A lone glutamate, on a strand and ringed by arginines, was the most distinctive residue of this site: an acidic point in a largely basic neighborhood, with greasy side chains and exposed loop backbone close by. It belongs to the HotDog ACOT-type domain-containing protein from a Myxococcales bacterium, of which the sequence shown may be a single domain. Proteins of the ACOT type are generally acyl-CoA thioesterases, enzymes that cleave fatty acyl groups from coenzyme A. The binder was a nanobody. All structures were modelled, and whether each mutation helped or hurt binding was likewise computed, never tested by experiment. Residues are numbered sequentially along each chain shown, so nanobody positions may differ from standard antibody schemes.

Target sequence: MDDVLKSLLKQGFERCHRHIIMYPDLNAQGRLFGGRLLEWIDIAVAGFVFDRTGTRDIVTVRFGEVIFEAPGEVNDVAEIWCRLMRIGGSSIQVEARVMVDPGADKRRHLICRSDVTFVHIGSDGRSTPWTEKMRQRALEVRS

Starting nanobody, the first reference: EVQLVESGGGLVQAGGSLRLSCVASGITSSLGFMAWYRQPPGNERDWVATIAIARTNYADSVKGRFTVSRDNAKNTLYLQMNSLEPEDTATYYCWDDIRRIWGQGTLVTVSS

Co-folded model of the target and the binder:
């Protein structure tokens, strides 16, 4: 069993997204560009929040501390794991962990830790409280 | 001072069920990230189940048979154990991941 996978499960994470690192995703040193990874995290966490709240009316307002633990390389499979950290009146904070699977000959390992905060928005683009149904859906315990 | 106290352990026949409780005292905040572990006789402590804010995860050996749940009003974590097998015999501990504390444990013995 993959030690990183088991550690993520123990901490209450679930897998949100998988992505193959390809040549257009690389920096000049041949490694996954950090900005591209942040984009993937934002998109994956948004999808997690869509599913949990039942709404697409959210905007990213903050990345918390972002720690790049190791490089990602071409043909690695990046996996973005998520867990709900907090739901406020109009906000939701999700913790993210990015793991890579480098292939059969190498161990999976963690490449990035971060969290992302979204805000629920109304039709005018201003923040608006979660409805009771949205909040209840987000807090529903799933396995 | 925060303490975790497990209860509900005992002797049960294979195929039986048992419900463990873990009461957290001295806590003023929610039980956001809690887990159950077990230590079989003569072995290391093994992870059993985790309950996070909106997610439960289980070790493969107990998935489908055990259910972790929580009652925040009572500051109590539960482990419902069904279809018990002799290899489930262990001392069961609750773990508070935020505060990094263990309970004292409750012994479960499953007889064949």
């Amino acid at each position: 069993m993959d030690d990183v996978l088991k550690s993520l499960l123990k901490q209450g994470f679930e897998r949100c997204h998988r992505h193959i690192i390809m040549y257009p995703d690389l920096n000049a040193q041949g490694r996954l560009f950090g900005g591209r990874l942040l984009e993937w995290i934002d998109i994956a966490v948004a999808g997690f929040v869509f599913d949990r709240t039942g709404t697409r009316d959210i905007v990213t307002v903050r990345f918390g501390e972002v720690i790049f633990e190791a490089p990602g390389e071409v043909n690695d499979v990046a996996e973005i794991w998520c867990r709900l950290m907090r739901i406020g009146g109009s906000s939701i904070q999700v913790e993210a962990r990015v793991m890579v699977d480098p292939g059969a000959d190498k161990r999976r390992h963690l490449i990035c830790r971060s969290d992302v905060t979204f805000v629920h928005i109304g039709s005018d683009g201003r923040s608006t409280p979660w409805t009771e149904k949205m909040r209840q859906r987000a807090l529903e315990v799933r396995s | 001072e925060v303490q975790l106290v497990e209860s509900g352990g005992g002797l049960v026949q294979a195929g039986g069920s048992l419900r463990l409780s873990c009461v957290a005292s001295g806590i003023t905040s929610s039980l956001g990230f809690m887990a159950w572990y077990r230590q079989p006789p003569g072995n290391e402590r093994d992870w059993v189940a985790t309950i996070a804010i909106a997610r439960t995860n289980y070790a493969d050996s107990v998935k489908g048979r055990f259910t972790v749940s929580r009652d925040n009003a009572k500051n109590t974590l539960y482990l419902q154990m069904n279809s018990l097998e002799p290899e489930d015999t262990a001392t069961y501990y609750c773990w508070d991941d935020i505060r990094r504390i263990w309970g004292q444990g409750t012994l479960v013995t499953v007889s064949s």

In the starting model, most contacts came from the nanobody's second binding loop, CDR2. Its Arg55 faced the target's Glu14, the glutamate described above. Phe33 in CDR1 and the framework residue Trp47 also took part.

The first variant carried Arg55His, in CDR2. Arg55 formed a salt bridge with target Glu14 and packed against Glu14 and Ser143, though it also sat near the like-charged Arg52 of the target. Predicted affinity was far lower, and the reference was kept. The model gave no trustworthy placement for His55, so its contacts could not be read. A likely reason is that histidine, mostly uncharged at neutral pH, is a poor substitute for arginine's lasting positive charge beside Glu14.

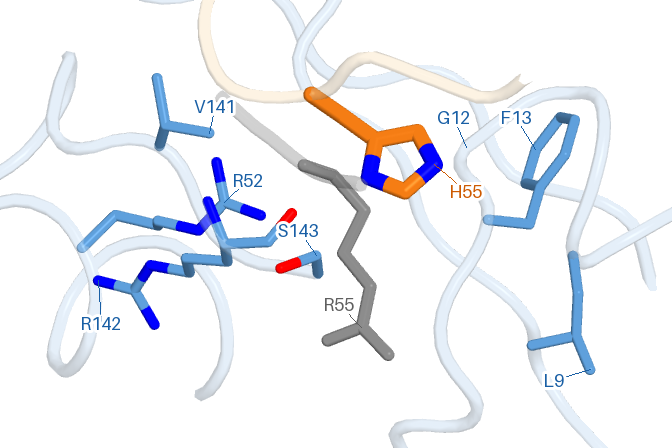
Arg55His near target residues Phe13, Arg52, Arg142 and Ser143, with the old side chain in gray, the new one in orange and the target's residues in blue. In every panel, a dashed line is a polar contact in that particular model; the discussion ignores those that don't recur across predictions.

Next came Thr56Leu, one position along CDR2. Thr56 packed against target Val141 and paired backbone to backbone with Arg142. This variant ranked far higher than the reference and replaced it. In the model Leu56 kept the backbone pairing and the Val141 contact, and added packing against Ser143. The gain probably reflects leucine's larger nonpolar surface against Val141.

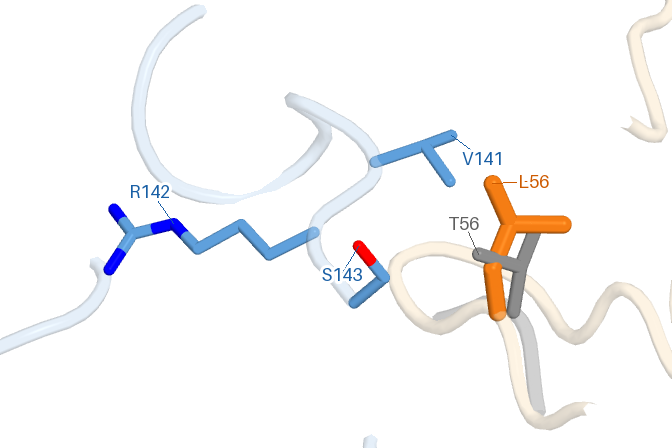
Thr56Leu beside target residues Val141, Arg142 and Ser143.

With Leu56 in place, Ile53Pro was introduced in CDR2, where Ile53 lay against target Leu84 and Met85. The variant ranked far lower, so Ile53 stayed. Pro53 still met Leu84 but no longer packed against Met85. Proline's smaller, more rigid side chain may have covered this nonpolar patch less well.

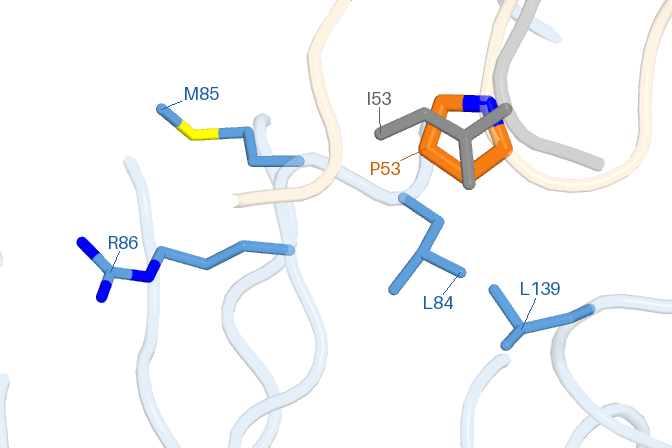
Ile53Pro near target residues Leu84, Met85, Arg86 and Leu139.

Asn57Ser altered a CDR2 residue whose side chain hydrogen-bonded to the backbone of target Leu9 and Phe13 while also packing against Leu9. Predicted affinity fell far below that of the reference, which was left unchanged. No dependable pose emerged for Ser57, so the loss of particular contacts could not be confirmed. Serine is shorter than asparagine, and it may not have reached both backbone partners.

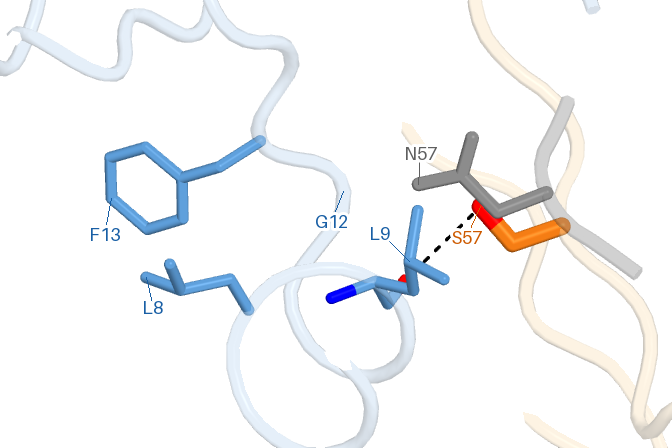
Asn57Ser near target residues Leu8, Leu9, Gly12 and Phe13.

Phe33Leu moved attention to CDR1, where Phe33 packed against target Arg83 and Met85. The variant ranked higher than the reference and was carried forward, so the reference now held both Leu33 and Leu56. Leu33 packed against Gln11 of the target instead of the earlier pair. The contacts alone do not explain the improvement; the smaller side chain may simply have fitted this spot better.

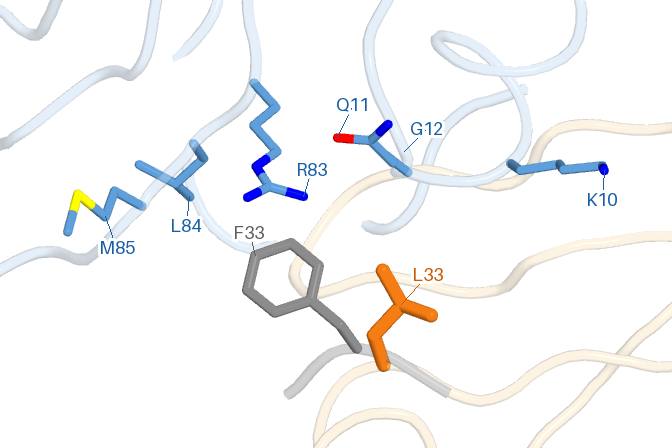
Phe33Leu near target residues Gln11, Arg83, Leu84 and Met85.

In Ala54Val, the mutated CDR2 residue was one whose backbone hydrogen-bonded to target Arg52 and paired with the backbone of Arg142, while its small side chain touched Leu139. Predicted affinity was far lower, and Ala54 was retained. Val54 could not be placed with confidence. Its extra bulk may have been hard to accommodate so close to the target.

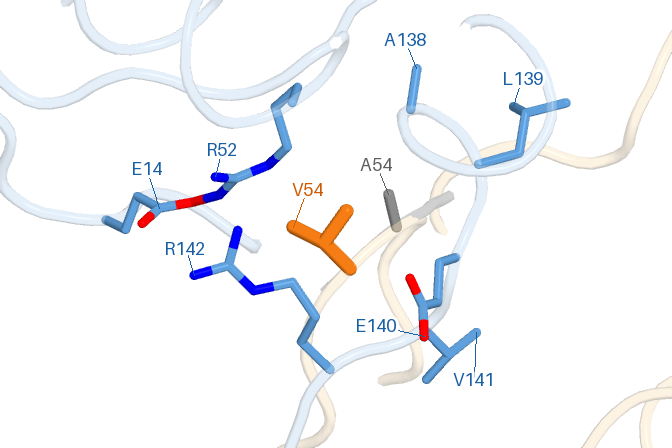
Ala54Val near target residues Arg52, Leu139, Val141 and Arg142.

Asn57Ser was then made again, this time in the reference carrying Leu33. Asn57 still bonded to the backbone of target Leu9 and Phe13 and packed against Leu9. Once more the variant ranked far lower, and the mutation was dropped. Here the model was readable: Ser57 kept its bond and packing at Leu9 but lost the bond to Phe13, and nearby Arg55 no longer packed against Ser143. The result fits the idea that serine is too short to serve both partners.

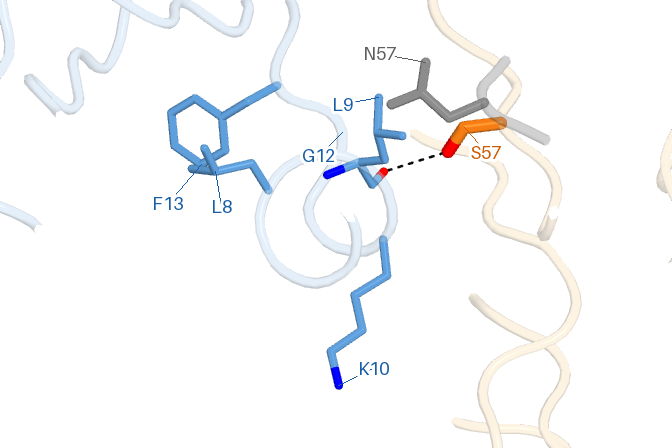
Asn57Ser, in the reference with Leu33, near target residues Leu8, Leu9, Lys10 and Phe13.

Asn57Lys placed a long, positively charged side chain where Asn57 had made those same contacts with Leu9 and Phe13. The reference survived this comparison too, as predicted affinity was far lower. Lys57 had no reliable modelled position. Its charge was probably unwelcome near target Lys10, and its length differs greatly from that of asparagine.

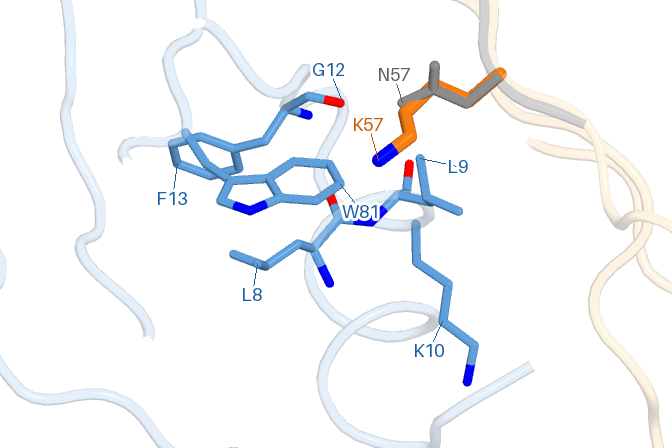
Asn57Lys, laid onto the earlier design's pose, near target residues Leu9, Lys10, Phe13 and Trp81.

Arg55Leu returned to the residue that bridged to target Glu14 and packed against Glu14 and Ser143. The variant ranked far below the reference, which kept its arginine. The model was too uncertain to show what Leu55 touched. Leucine offers bulk but no charge, so it could not have replaced the salt bridge.

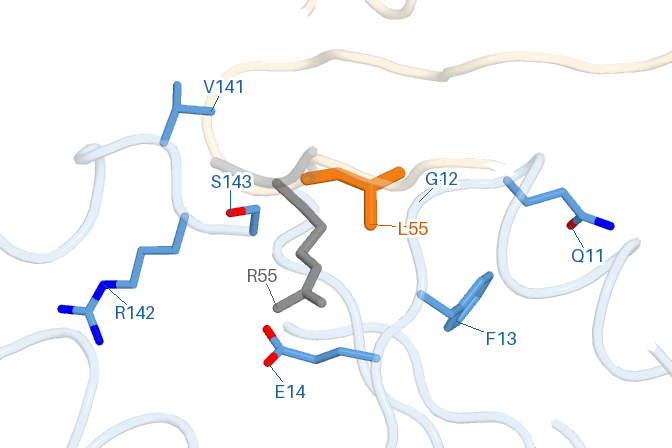
Arg55Leu, laid onto the earlier design's pose, near target residues Glu14, Val141, Arg142 and Ser143.

Arg55Asp reversed the charge at the same CDR2 position, again in place of the arginine paired with Glu14 and packed against Ser143. Predicted affinity dropped far below the reference, and the mutation was not kept. Asp55 had no convincing pose. Two acidic side chains facing each other would be expected to repel, which may explain the loss despite the arginines nearby.

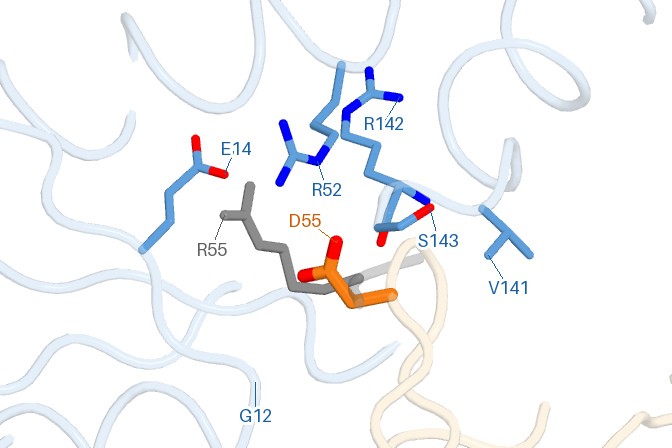
Arg55Asp near target residues Glu14, Arg52, Arg142 and Ser143.

Leu56Phe tested a larger, aromatic side chain at the position where Leu56 packed against target Val141 and Ser143 and its backbone paired with Arg142. The variant ranked far lower, leaving Leu56 in the reference. Phe56 was not placed reliably, so no new contacts can be described. The flat aromatic ring was probably too large for a spot that leucine had filled.

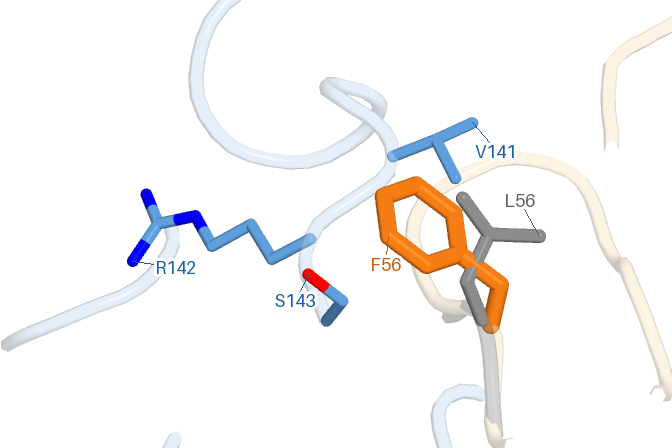
Leu56Phe, laid onto the earlier design's pose, near target residues Val141, Arg142 and Ser143.

Leu33Ser put a small polar side chain into CDR1 in place of Leu33, which packed against target Gln11. Predicted affinity was far lower, and Leu33 remained. In the model, Ser33 made only marginal contact with Gln11 and Arg83. Serine is both smaller and more polar than leucine, and probably supplied too little nonpolar surface here.

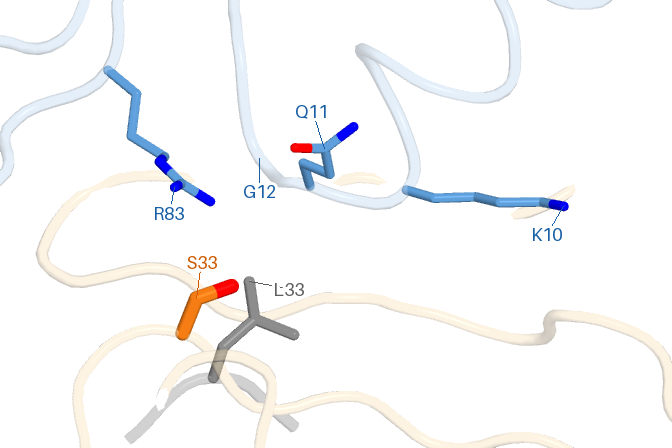
Leu33Ser near target residues Lys10, Gln11, Gly12 and Arg83.

Arg55Gly removed the side chain that held the salt bridge to target Glu14 and the packing on Glu14 and Ser143. The variant ranked far lower, and the reference went forward unaltered. No pose could be trusted for Gly55. With no side chain at all, glycine could provide neither the charge nor the packing of arginine.

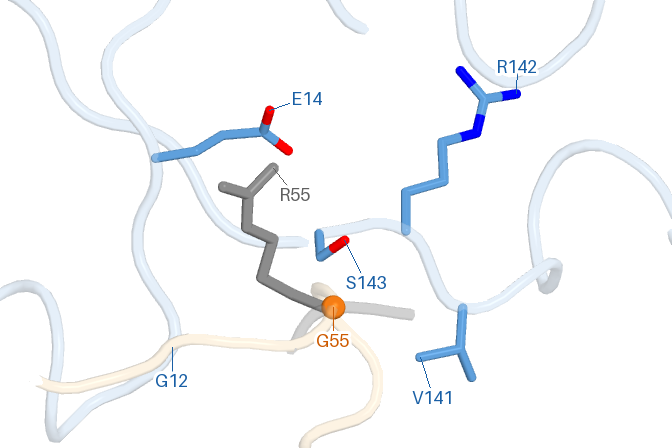
Arg55Gly, laid onto the earlier design's pose, near target residues Gly12, Glu14, Arg142 and Ser143.

Tyr58Met changed a residue near the end of CDR2, where Tyr58 made only slight contact with target Ser143. Predicted affinity was essentially level with the reference, which was retained. Met58 had no lasting contact with the target, and neighboring Leu56 lost its packing against Val141. The near-tie is in keeping with how little Tyr58 touched, although the loss at Leu56 might have been expected to cost something.

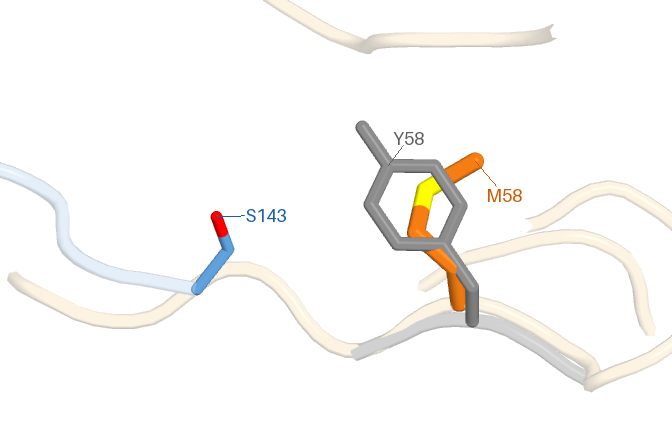
Tyr58Met near target residue Ser143.

Ala52Gly trimmed another CDR2 residue, Ala52, which came only just within reach of target Gly12. The variant ranked about equal to the reference, and the alanine was kept. Gly52 made no stable contact with the target. So small a change at so light a contact would be expected to matter little.

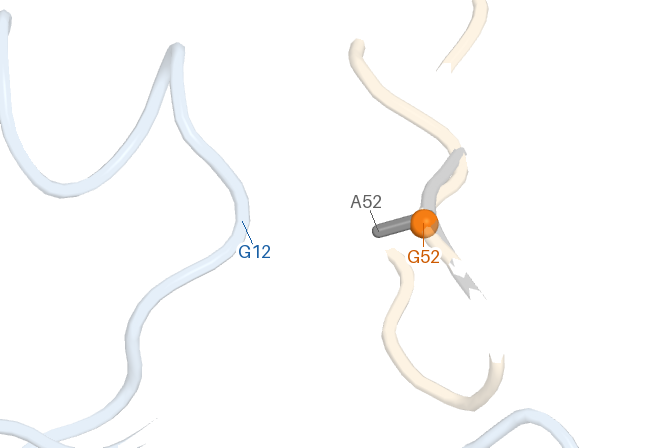
Ala52Gly near target residue Gly12.

Arg55Asn replaced the charged partner of target Glu14, which also packed against Ser143, with a shorter, neutral, polar side chain. Predicted affinity was lower, though the drop was smaller than for the other mutations at this position, and Arg55 stayed. Asn55 formed a hydrogen bond with Glu14, and adjacent Ala54 gained packing against Leu84. The hydrogen bond may have made up for part, but not all, of the lost salt bridge.

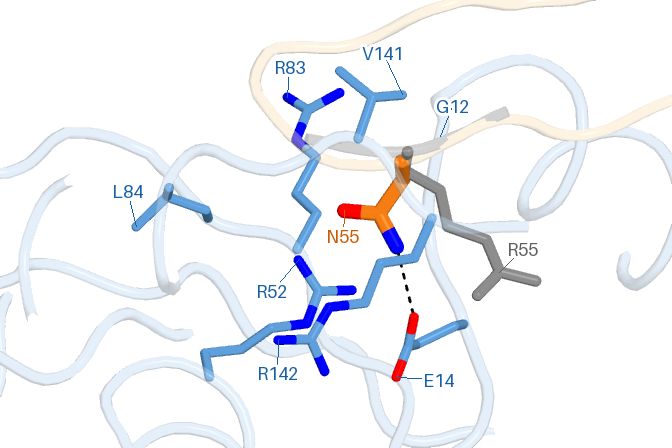
Arg55Asn near target residues Glu14, Arg52, Leu84 and Arg142.

Asn57Trp introduced a large aromatic side chain where Asn57 bonded to the backbone of target Leu9 and Phe13 and packed against Leu9. The variant ranked far lower, and Asn57 was kept. The model offered no firm position for Trp57. Tryptophan is much bulkier than asparagine and probably could not fit the same space.

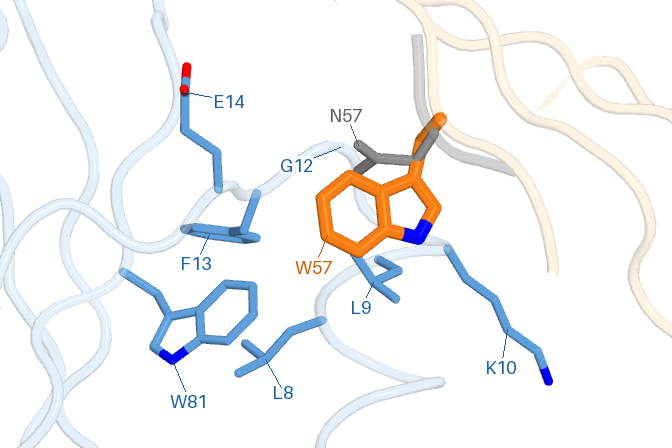
Asn57Trp, laid onto the earlier design's pose, near target residues Leu9, Lys10, Phe13 and Trp81.

Ala54Met lengthened the side chain at the position where Ala54 touched target Leu139 and its backbone bonded to Arg52 and Arg142. Predicted affinity was far lower, and the reference again stood. Met54 was not confidently placed. As with valine, the added size was probably the difficulty.

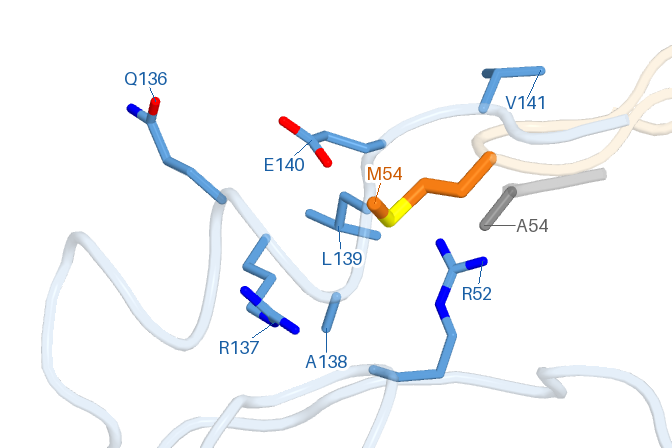
Ala54Met, laid onto the earlier design's pose, near target residues Arg52, Leu139, Glu140 and Val141.

The best design overall was therefore the reference carrying Phe33Leu + Thr56Leu, which ranked far higher than the starting nanobody.

Final nanobody sequence: EVQLVESGGGLVQAGGSLRLSCVASGITSSLGLMAWYRQPPGNERDWVATIAIARLNYADSVKGRFTVSRDNAKNTLYLQMNSLEPEDTATYYCWDDIRRIWGQGTLVTVSS

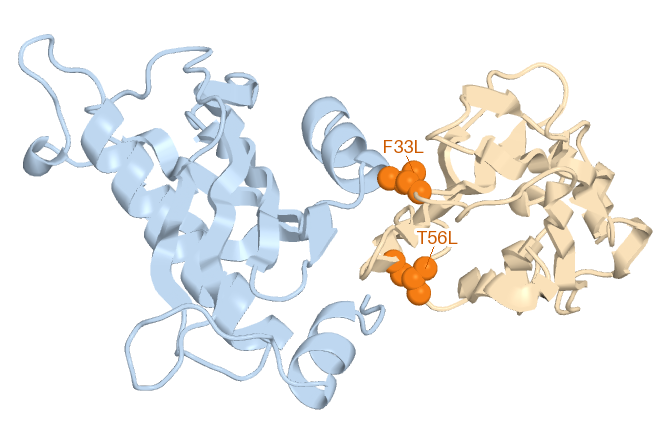
The whole final complex, with the target in pale blue, the nanobody in pale orange and the side chains that differ from the start shown as orange spheres.

For this target, the predictions favored a binder whose CDR2 does most of the work. Position 55 should carry arginine to pair with target Glu14: neutral, acidic and absent side chains all ranked lower, with asparagine, which kept a hydrogen bond, losing least. Position 57 should keep asparagine, whose side chain reaches the backbone of both Leu9 and Phe13; serine, lysine and tryptophan all fared far worse. Position 54 should stay small, since valine and methionine were both strongly disfavored next to the backbone bonds to Arg52 and Arg142.

The nonpolar positions called for a measured size. Leucine was preferred to threonine and phenylalanine at 56, beside Val141, and to phenylalanine and serine at 33, near Gln11, though the reason for the gain over phenylalanine at 33 remains unclear. At 53, isoleucine suited Leu84 and Met85 better than proline, the only alternative tried. Positions 52 and 58 appeared tolerant of the single change made at each. Trp47, which packed against Lys6, Leu9 and Lys10, and Thr50, which bonded to the backbone of Lys10, also belonged to the modelled interface, but neither was varied, so their importance is only inferred. The predictions advise against losing the positive charge opposite Glu14, adding bulk at 54 or 57, and placing an aromatic ring at 56.